Researcher: The target is an NlpC/P60 domain-containing protein: MNLVGKHYSKKNYNCAHFVSDWYKEKLGIEVPVINEFGLSFVVWMKRHFNEITKPCEHCLVLMINLDGSYHIGVYHDLGVWHNFNPSVGSGSVVKWTLGSVNSYYKKVSFHEWSK

The starting minibinder is: GPPRSVDDMTEEEKAAAIKRGAEKVAEVIARGGPPDAAIPEMDPAERVIMADKASRRKLIEQVPKLLKSPAFQAAMAQ

Folding the sequences together gives this model.
């Protein structure tokens, strides 16, 4: 996959851009760039995904930061791939275990493409 | 000996372990690693904090603040 290691940029390549690229490249699904901080993402996601209790390959992972803002990634190869900004240095596309994701974020949920 | 649970720790000991643990998590994250990669570097008191849901939440709440703090960013630049 050509997406690993791409540099984080809030404007040009954030978590939503990565997820959009993933779905296009891996599944041929057009997922628009979703504002990672807004209710428009939640509304769009509810229309196109079904929440599931256990992660599955290529499912969307919704992560809620402690401040309530949204962050997204994809589940692949037993991990969560996401374009993560550490706020210092360079952010990039990284793979975290579910344990790390559950520890770091306030809430984590899994969503499967519904059609 | 090392504490077995947060109930064996004073509030001062808990606060100190939370601070030390948060610094270790922030450092790992600043280098591009995941939070749980900090656990092998934690001392026994810090690991007790991470095992307790409420105390772990207090520790993790410090991490975004540390990552944005000028002191932490200056230390990482060295």
């Amino acid at each position: 996959m050509n997406l690993v290691g791409k540099h984080y940029s809030k404007k040009n390549y954030n978590c939503a851009h990565f997820v959009s690229d993933w779905y296009k490249e891996k599944l041929g699904i057009e997922v628009p760039v979703i504002n990672e901080f807004g209710l428009s993402f939640v509304v769009w996601m509810k229309r196109h995904f079904n929440e599931i209790t256990k992660p599955c390959e290529h499912c969307l992972v919704l992560m809620i930061n402690l401040d309530g803002s949204y962050h997204i990634g994809v589940y692949h190869d037993l991990g969560v791939w996401h374009n993560f900004n550490p706020s210092v240095g360079s952010g990039s596309v990284v793979k975290w275990t579910l344990g790390s994701v559950n520890s770091y974020y306030k809430k984590v949920s899994f969503h499967e493409w519904s059609k | 000996g090392p504490p077995r649970s947060v109930d064996d720790m004073t509030e001062e000991e808990k606060a100190a372990a939370i601070k030390r643990g948060a610094e270790k998590v922030a450092e790992v994250i600043a280098r591009g690693g995941p939070p749980d990669a900090a656990i092998p570097e934690m001392d026994p008191a810090e690991r007790v904090i991470m095992a307790d849901k409420a105390s772990r939440r207090k520790l993790i709440e410090q991490v975004p603040k540390l990552l944005k703090s000028p002191a932490f960013q200056a230390a990482m630049a060295q």

Modeller: The structures and binding effects discussed here are all computed predictions, not experimental findings.

Researcher: Round 1 pairs Ala30→Ile in binder helix 1 with Phe72→Tyr in helix 5. Both original residues graze target Val88, and Ala30 also brushes Pro86. Is the target predicted to be bound more firmly?

Modeller: No, less firmly, so the starting design remains the incumbent. Ile30 rests against target Val88, while Tyr72 only skims it. Among other shifts, binder Asp36 loses hydrogen bonds to target Thr97 and Ser100. That may be the cost, but neither mutation can be blamed alone.

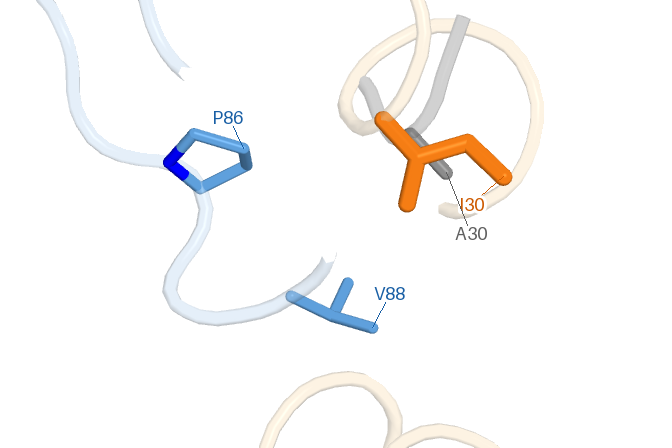
Ala30→Ile is shown with the old side chain gray, the new one orange, and target Pro86 and Val88 blue. Dashes in these pictures mark polar contacts in a single prediction; a bond that most other predictions lack is treated as absent in the text.

Researcher: Binder Leu67, in helix 4, lightly touches target Pro86, Ser87, Val88 and Tyr104. Could Leu67→Phe give a tighter modelled hold?

Modeller: No, a looser one. Phe67 settles against target Pro86 and Val88, but binder Ile29 loses Pro86. The ring may simply displace an existing contact.

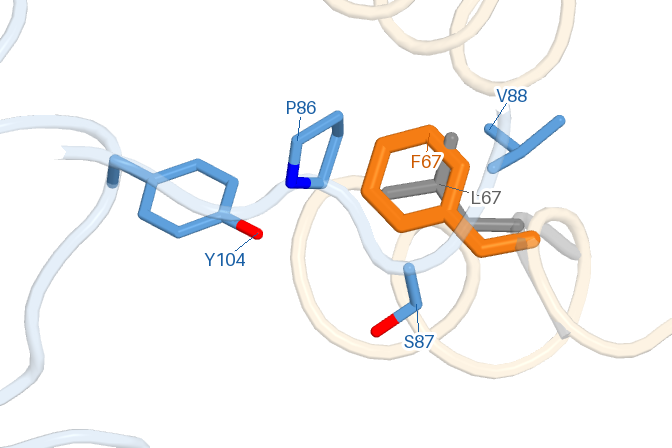
Leu67→Phe is shown with target Pro86, Ser87, Val88 and Tyr104.

Researcher: Next door, binder Lys68 lies against target Ser87. Is the Lys68→His variant predicted to bind less or more avidly?

Modeller: Less avidly. His68 keeps that contact and adds a hydrogen bond to Ser87. Despite further gains, binder Asp36 loses its backbone bond to target Ser100, and binder Arg57 leaves target Leu66. Those losses may matter more.

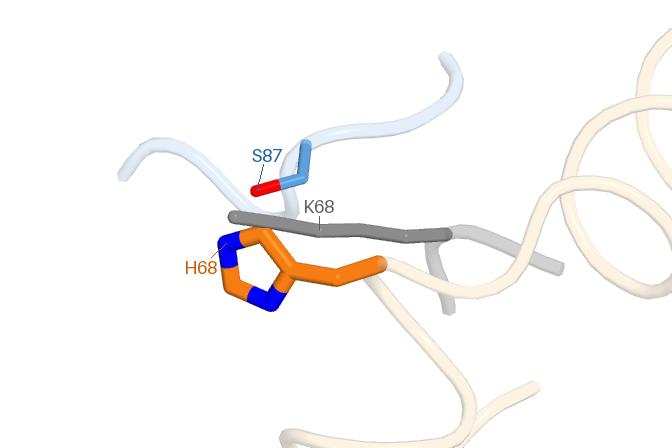
Lys68→His appears beside target Ser87.

Researcher: Binder Ile29, in helix 1, nestles against target Phe84, Pro86 and Tyr104. Does Ile29→Phe leave the target bound more firmly in the model?

Modeller: No, less firmly. Phe29 keeps those partners and reaches target Trp96, but binder Asp36 loses its backbone bond to target Ser100. Perhaps the bulkier ring changes how the binder sits.

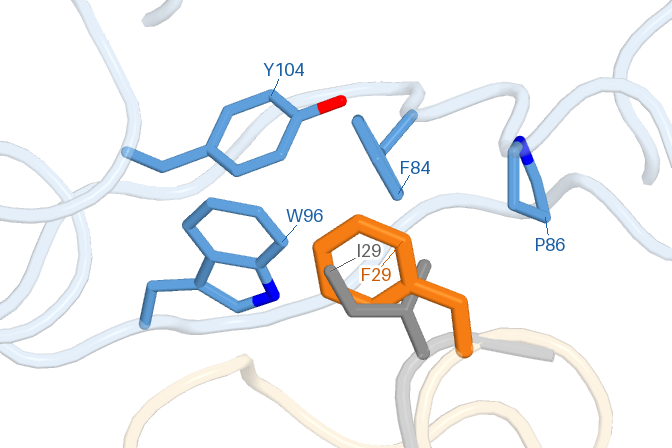
Ile29→Phe is drawn among target Phe84, Pro86, Trp96 and Tyr104.

Researcher: Round 5 returns to binder Leu67 and its glancing contacts with the target's Pro86–Val88 loop and Tyr104. Could Leu67→Ser tighten the predicted hold?

Modeller: No, it loosens it. The variant cannot be placed reliably, so its contacts are unknown. A small polar serine may remove hydrophobic support that leucine provides.

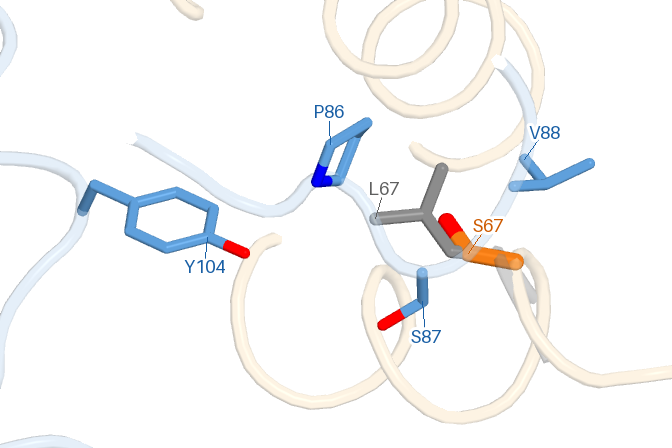
Leu67→Ser is shown with target Pro86, Ser87, Val88 and Tyr104.

Researcher: Binder Asp36, in helix 2, hydrogen-bonds to target Thr97 and Ser100, with a backbone bond to Ser100 as well. Is Asp36→Ile expected to make binding less or more avid?

Modeller: Less avid. Ile36 merely grazes target Ser100, and those bonds disappear. Isoleucine branches close to the backbone, which may hinder a close approach here.

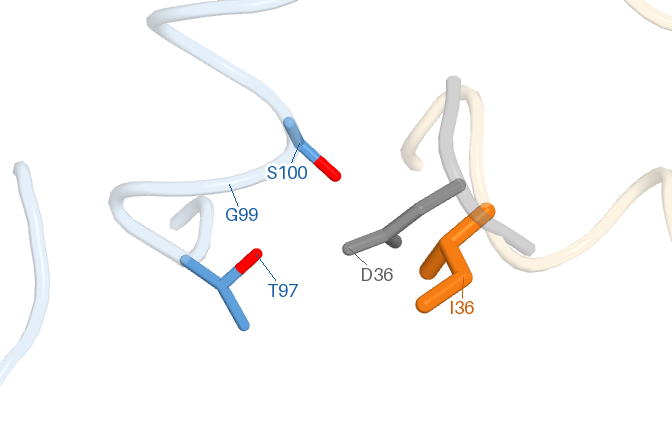
Asp36→Ile appears with target Thr97, Gly99 and Ser100.

Researcher: Binder Pro35, in helix 2, sits against target Trp96, Ser100 and Tyr104, while binder Pro64, in helix 4, skims Tyr104. Do Pro35→Met and Pro64→Phe together make predicted binding firmer?

Modeller: No, less firm. No dependable bound arrangement emerges. Both side chains grow, so crowding is plausible, but their effects cannot be separated.

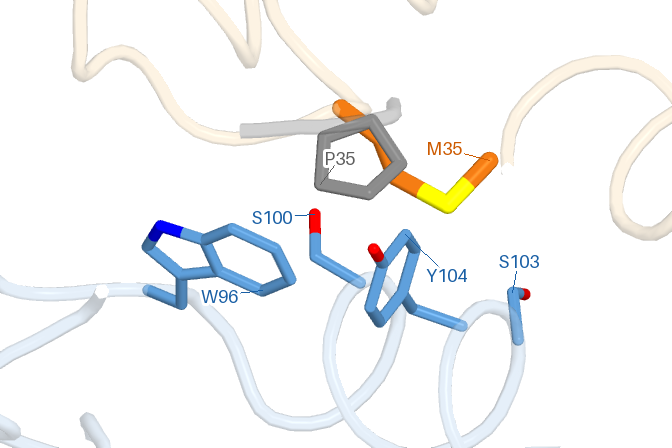
Pro35→Met is drawn with target Trp96, Ser100, Ser103 and Tyr104.

Researcher: Binder Phe72 only just reaches target Val88. Could Phe72→Met give a tighter computed hold?

Modeller: Yes, a tighter hold, and this becomes the incumbent. Binder Met72 and Met76 both now press against target Val88. Flexible methionine probably fits around that small hydrophobic side chain better than a rigid ring does.

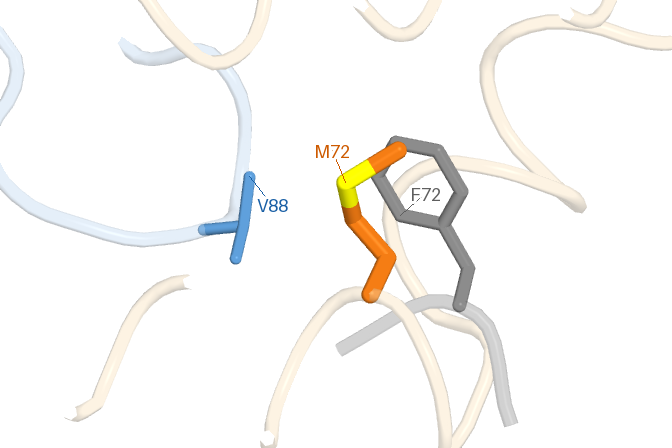
Phe72→Met appears beside target Val88.

Researcher: With binder Met72 resting on target Val88, is the Met72→Leu variant predicted to bind less or more avidly?

Modeller: Less avidly, so Met72 stays. Leu72 has no lasting target contact, binder Asp36 loses its bond to target Thr97, and binder Lys68 leaves target Ser87. Hydrophobicity alone seems insufficient without methionine's reach and flexibility.

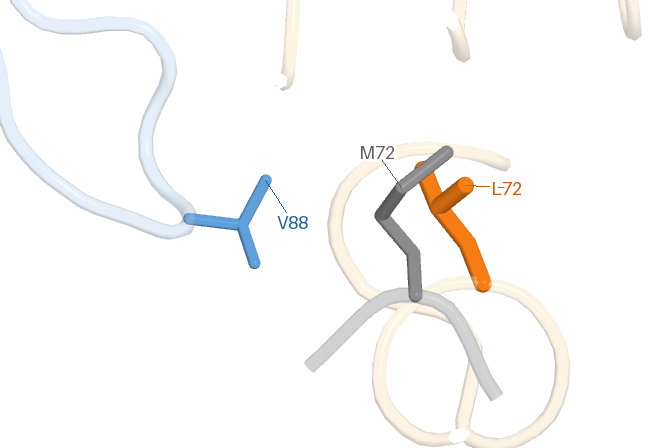
Met72→Leu is shown next to target Val88.

Researcher: In binder helix 4, Arg56 now leans on target Ser103, while Arg57 contacts target Leu66 and hydrogen-bonds to the backbone of target Tyr105. Do Arg56→Ala and Arg57→Asp together make modelled binding firmer?

Modeller: No, less firm. Ala56 has no persistent partner, and Asp57 only brushes target Leu66. Shorter side chains or the altered charge could be responsible, and neither mutation is isolated.

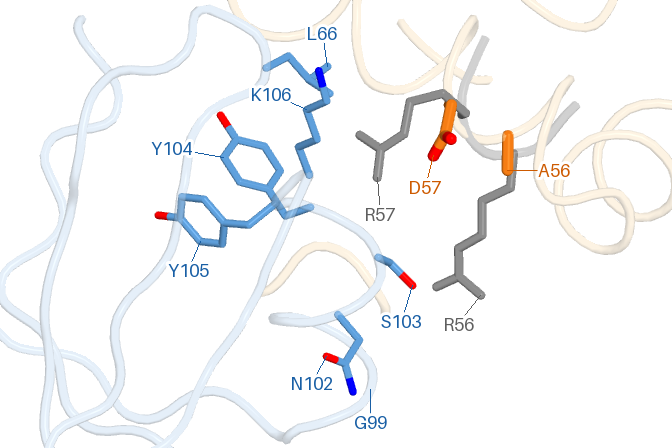
Arg56→Ala and Arg57→Asp are drawn with target residues including Leu66, Ser103 and Tyr105.

Researcher: Round 11 revisits binder Asp36, still hydrogen-bonded to target Thr97 and Ser100. Could Asp36→Leu tighten the predicted hold?

Modeller: Yes, it does, and Leu36 joins the incumbent. It gives up the side-chain bonds but lies against target Gly99 and Ser100 and, unlike isoleucine, keeps the backbone bond to Ser100. Branching farther from the backbone may allow that fit. Binder helix 4 also gains contacts with target Ser103 and Tyr104, although its Arg57 leaves target Leu66.

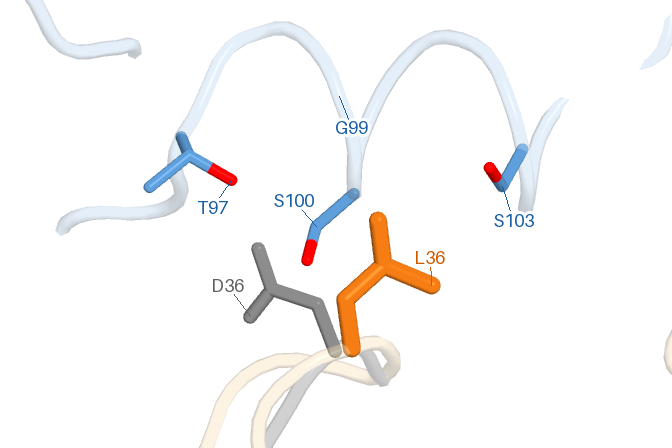
Asp36→Leu appears with target Thr97, Gly99, Ser100 and Ser103.

Researcher: Binder Leu36 covers target Gly99 and Ser100, and binder Pro64 grazes target Leu66 and Tyr104. With Leu36→Asp and Pro64→Ile, is computed binding less or more avid?

Modeller: More avid, and both carry forward. Asp36 regains its side-chain bonds to target Thr97 and Ser100, while Ile64 meets target Leu66. This design differs from the already surpassed round 8 incumbent only by Ile64, so that mutation earns the credit, plausibly through hydrophobic contact or by removing a proline from the helix.

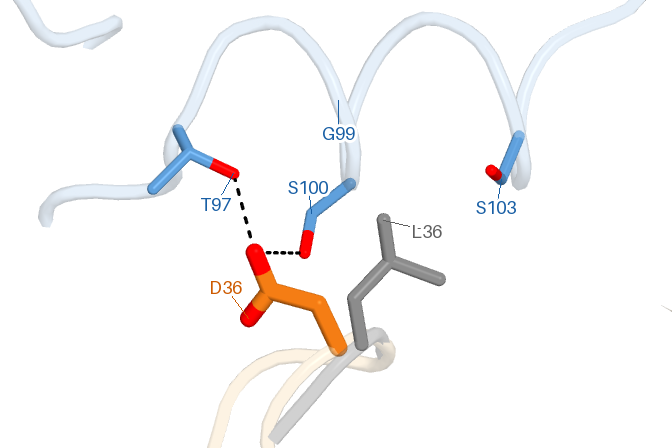
Leu36→Asp is shown with target Thr97, Gly99, Ser100 and Ser103.

Researcher: With binder Asp36 again bonded to target Thr97 and Ser100, does Asp36→Tyr leave the target bound more firmly in the model?

Modeller: No, far less firmly. The binder's placement is too uncertain to assign contacts. A site that accepts aspartate or leucine may lack room for an aromatic ring.

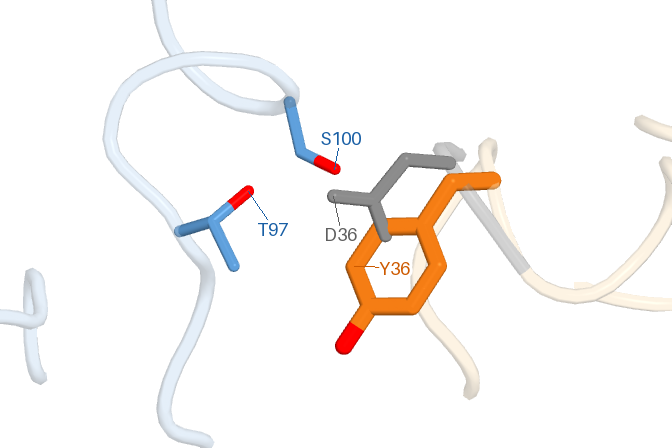
Asp36→Tyr appears beside target Thr97 and Ser100.

Researcher: Binder Pro35 remains tucked against target Trp96, Ser100 and Tyr104. Could Pro35→Trp give a tighter predicted hold?

Modeller: No, a much looser one, with no trustworthy bound structure. Proline's compact ring probably fits against those aromatic side chains in a way bulky tryptophan cannot.

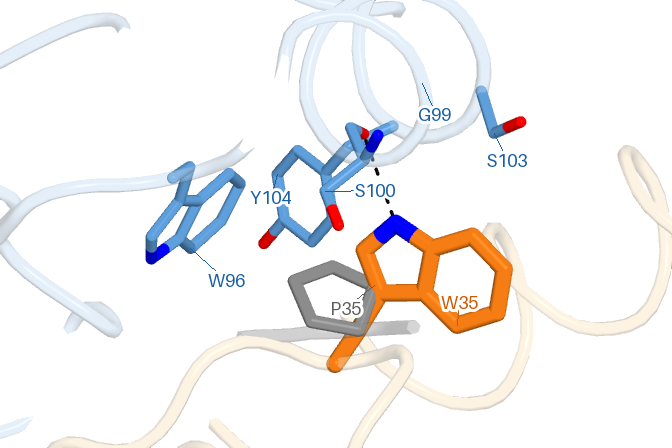
Pro35→Trp is drawn with target residues including Trp96, Ser100 and Tyr104.

Researcher: Binder Arg56 rests on target Ser103. Is the Arg56→Asn variant expected to bind less or more avidly?

Modeller: About equally avidly, so the incumbent keeps Arg56. Asn56 hydrogen-bonds to both the side chain and backbone of target Ser103, apparently an even trade for arginine's packing.

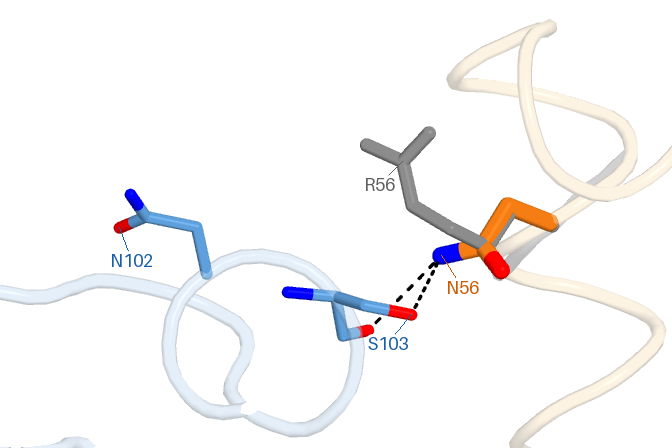
Arg56→Asn is shown with target Asn102 and Ser103.

Researcher: Binder Gln73, in helix 5, contacts target Val88 and hydrogen-bonds to the backbone of target Ser87. Does Gln73→Ile make predicted binding firmer?

Modeller: No, far less firm. Ile73 still meets Val88, but its side chain cannot hydrogen-bond, which likely removes an anchor on the target loop. Binder Arg57 also loses a bond to the backbone of target Lys106.

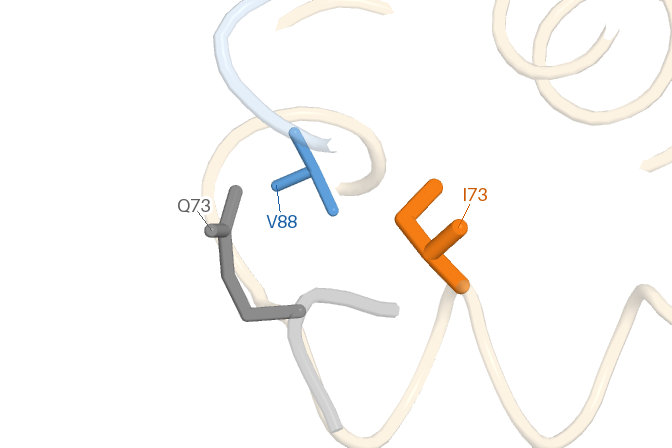
Gln73→Ile appears beside target Val88, with the old binder laid onto the new pose.

Researcher: Starting from those same contacts with target Ser87 and Val88, could Gln73→Asn tighten the modelled hold?

Modeller: No, it loosens it. Asn73 keeps the Val88 contact, but its shorter amide side chain seemingly cannot reach the Ser87 backbone. Binder Arg57 again loses its bond to target Lys106, and binder Lys68 leaves Ser87.

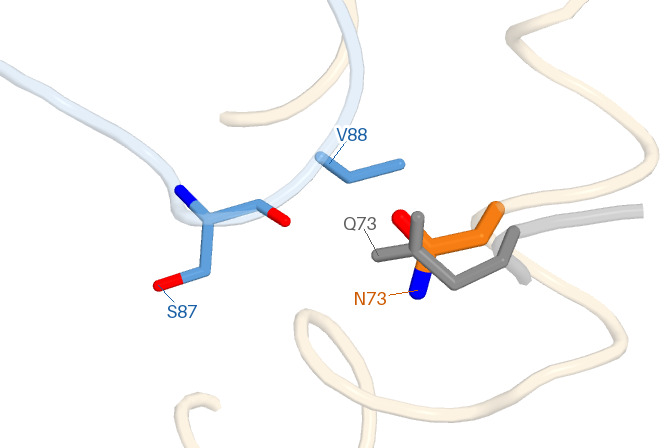
Gln73→Asn is drawn with target Ser87 and Val88.

Researcher: Round 18 makes Pro35→Arg, replacing the binder proline that faces target Trp96, Ser100 and Tyr104. Is predicted binding less or more avid?

Modeller: Far less avid, and the complex is too uncertain to describe. As with tryptophan, extra bulk or the loss of proline's rigidity may be the trouble, here with an added charge.

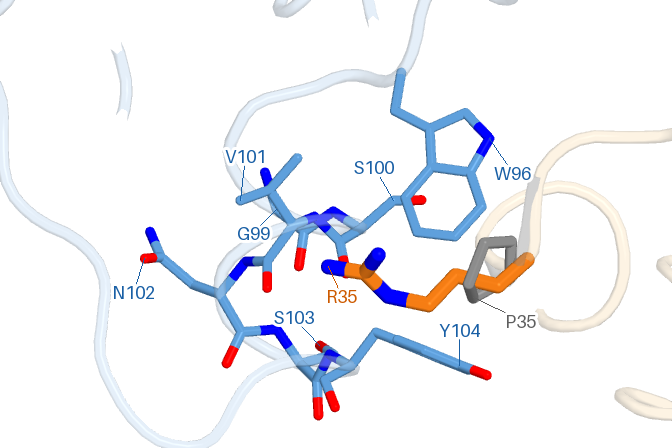
Pro35→Arg is shown near target Trp96, Ser100 and Tyr104, with the variant laid onto the earlier design's pose.

Researcher: Binder Arg57 lies against target Leu66 and Lys106 and hydrogen-bonds to the latter's backbone. Does Arg57→Gln leave the target bound more firmly in the model?

Modeller: Yes, more firmly, making this the incumbent. Gln57 keeps target Leu66 but lets go of Lys106, while binder Asp36 adds packing against target Ser100. The contacts alone do not explain the gain, though removing a positive charge near that lysine may help.

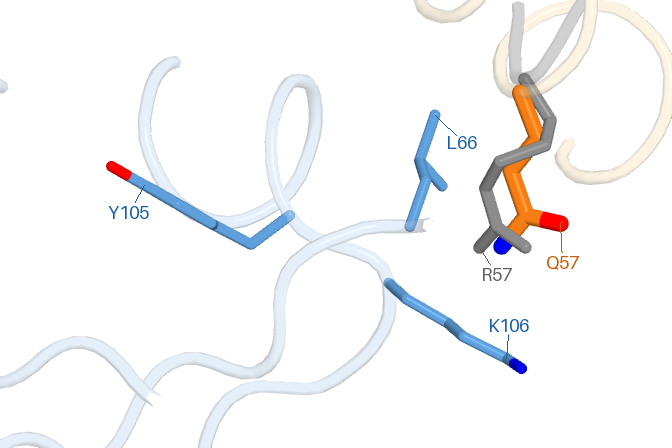
Arg57→Gln appears with target Leu66, Tyr105 and Lys106.

Researcher: Which design is best overall?

Modeller: The one carrying Arg57→Gln, Pro64→Ile and Phe72→Met. It is predicted to bind far better than the start, with a confidently modelled interface. Its sequence is: GPPRSVDDMTEEEKAAAIKRGAEKVAEVIARGGPPDAAIPEMDPAERVIMADKASRQKLIEQVIKLLKSPAMQAAMAQ

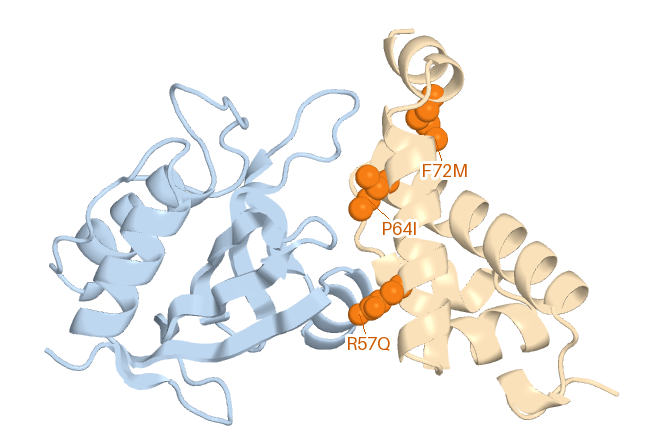
The final complex shows the target in pale blue and the binder in pale orange, with side chains that differ from the start as orange spheres.

Researcher: What does this target want from a binder?

Modeller: The predictions favor compact nonpolar residues, binder Ile29, Pro34 and Pro35, against the target surface formed by Phe84, Pro86, Trp96 and Tyr104. Binder position 36 suits aspartate or leucine, both of which preserve the backbone bond to target Ser100.

At the target's Ser87–Val88 loop, they favor binder Lys68, flexible methionines at 72 and 76, and a glutamine at 73 long enough to hydrogen-bond to the backbone. Along binder helix 4, Gln57, Ile60 and Glu61 meet target Leu66, while position 56 accepts arginine or asparagine against target Ser103. Binder Ile64 is preferred to proline, although its Leu66 contact is not evident in the final model.

The predictions discourage aromatic replacements at binder positions 29, 35, 36 and 67, along with arginine at 35, isoleucine at 36, serine at 67, histidine at 68, leucine at 72 and shorter side chains at 73. Extra local contact does not ensure better predicted binding, so each mutation needs judging across the whole interface.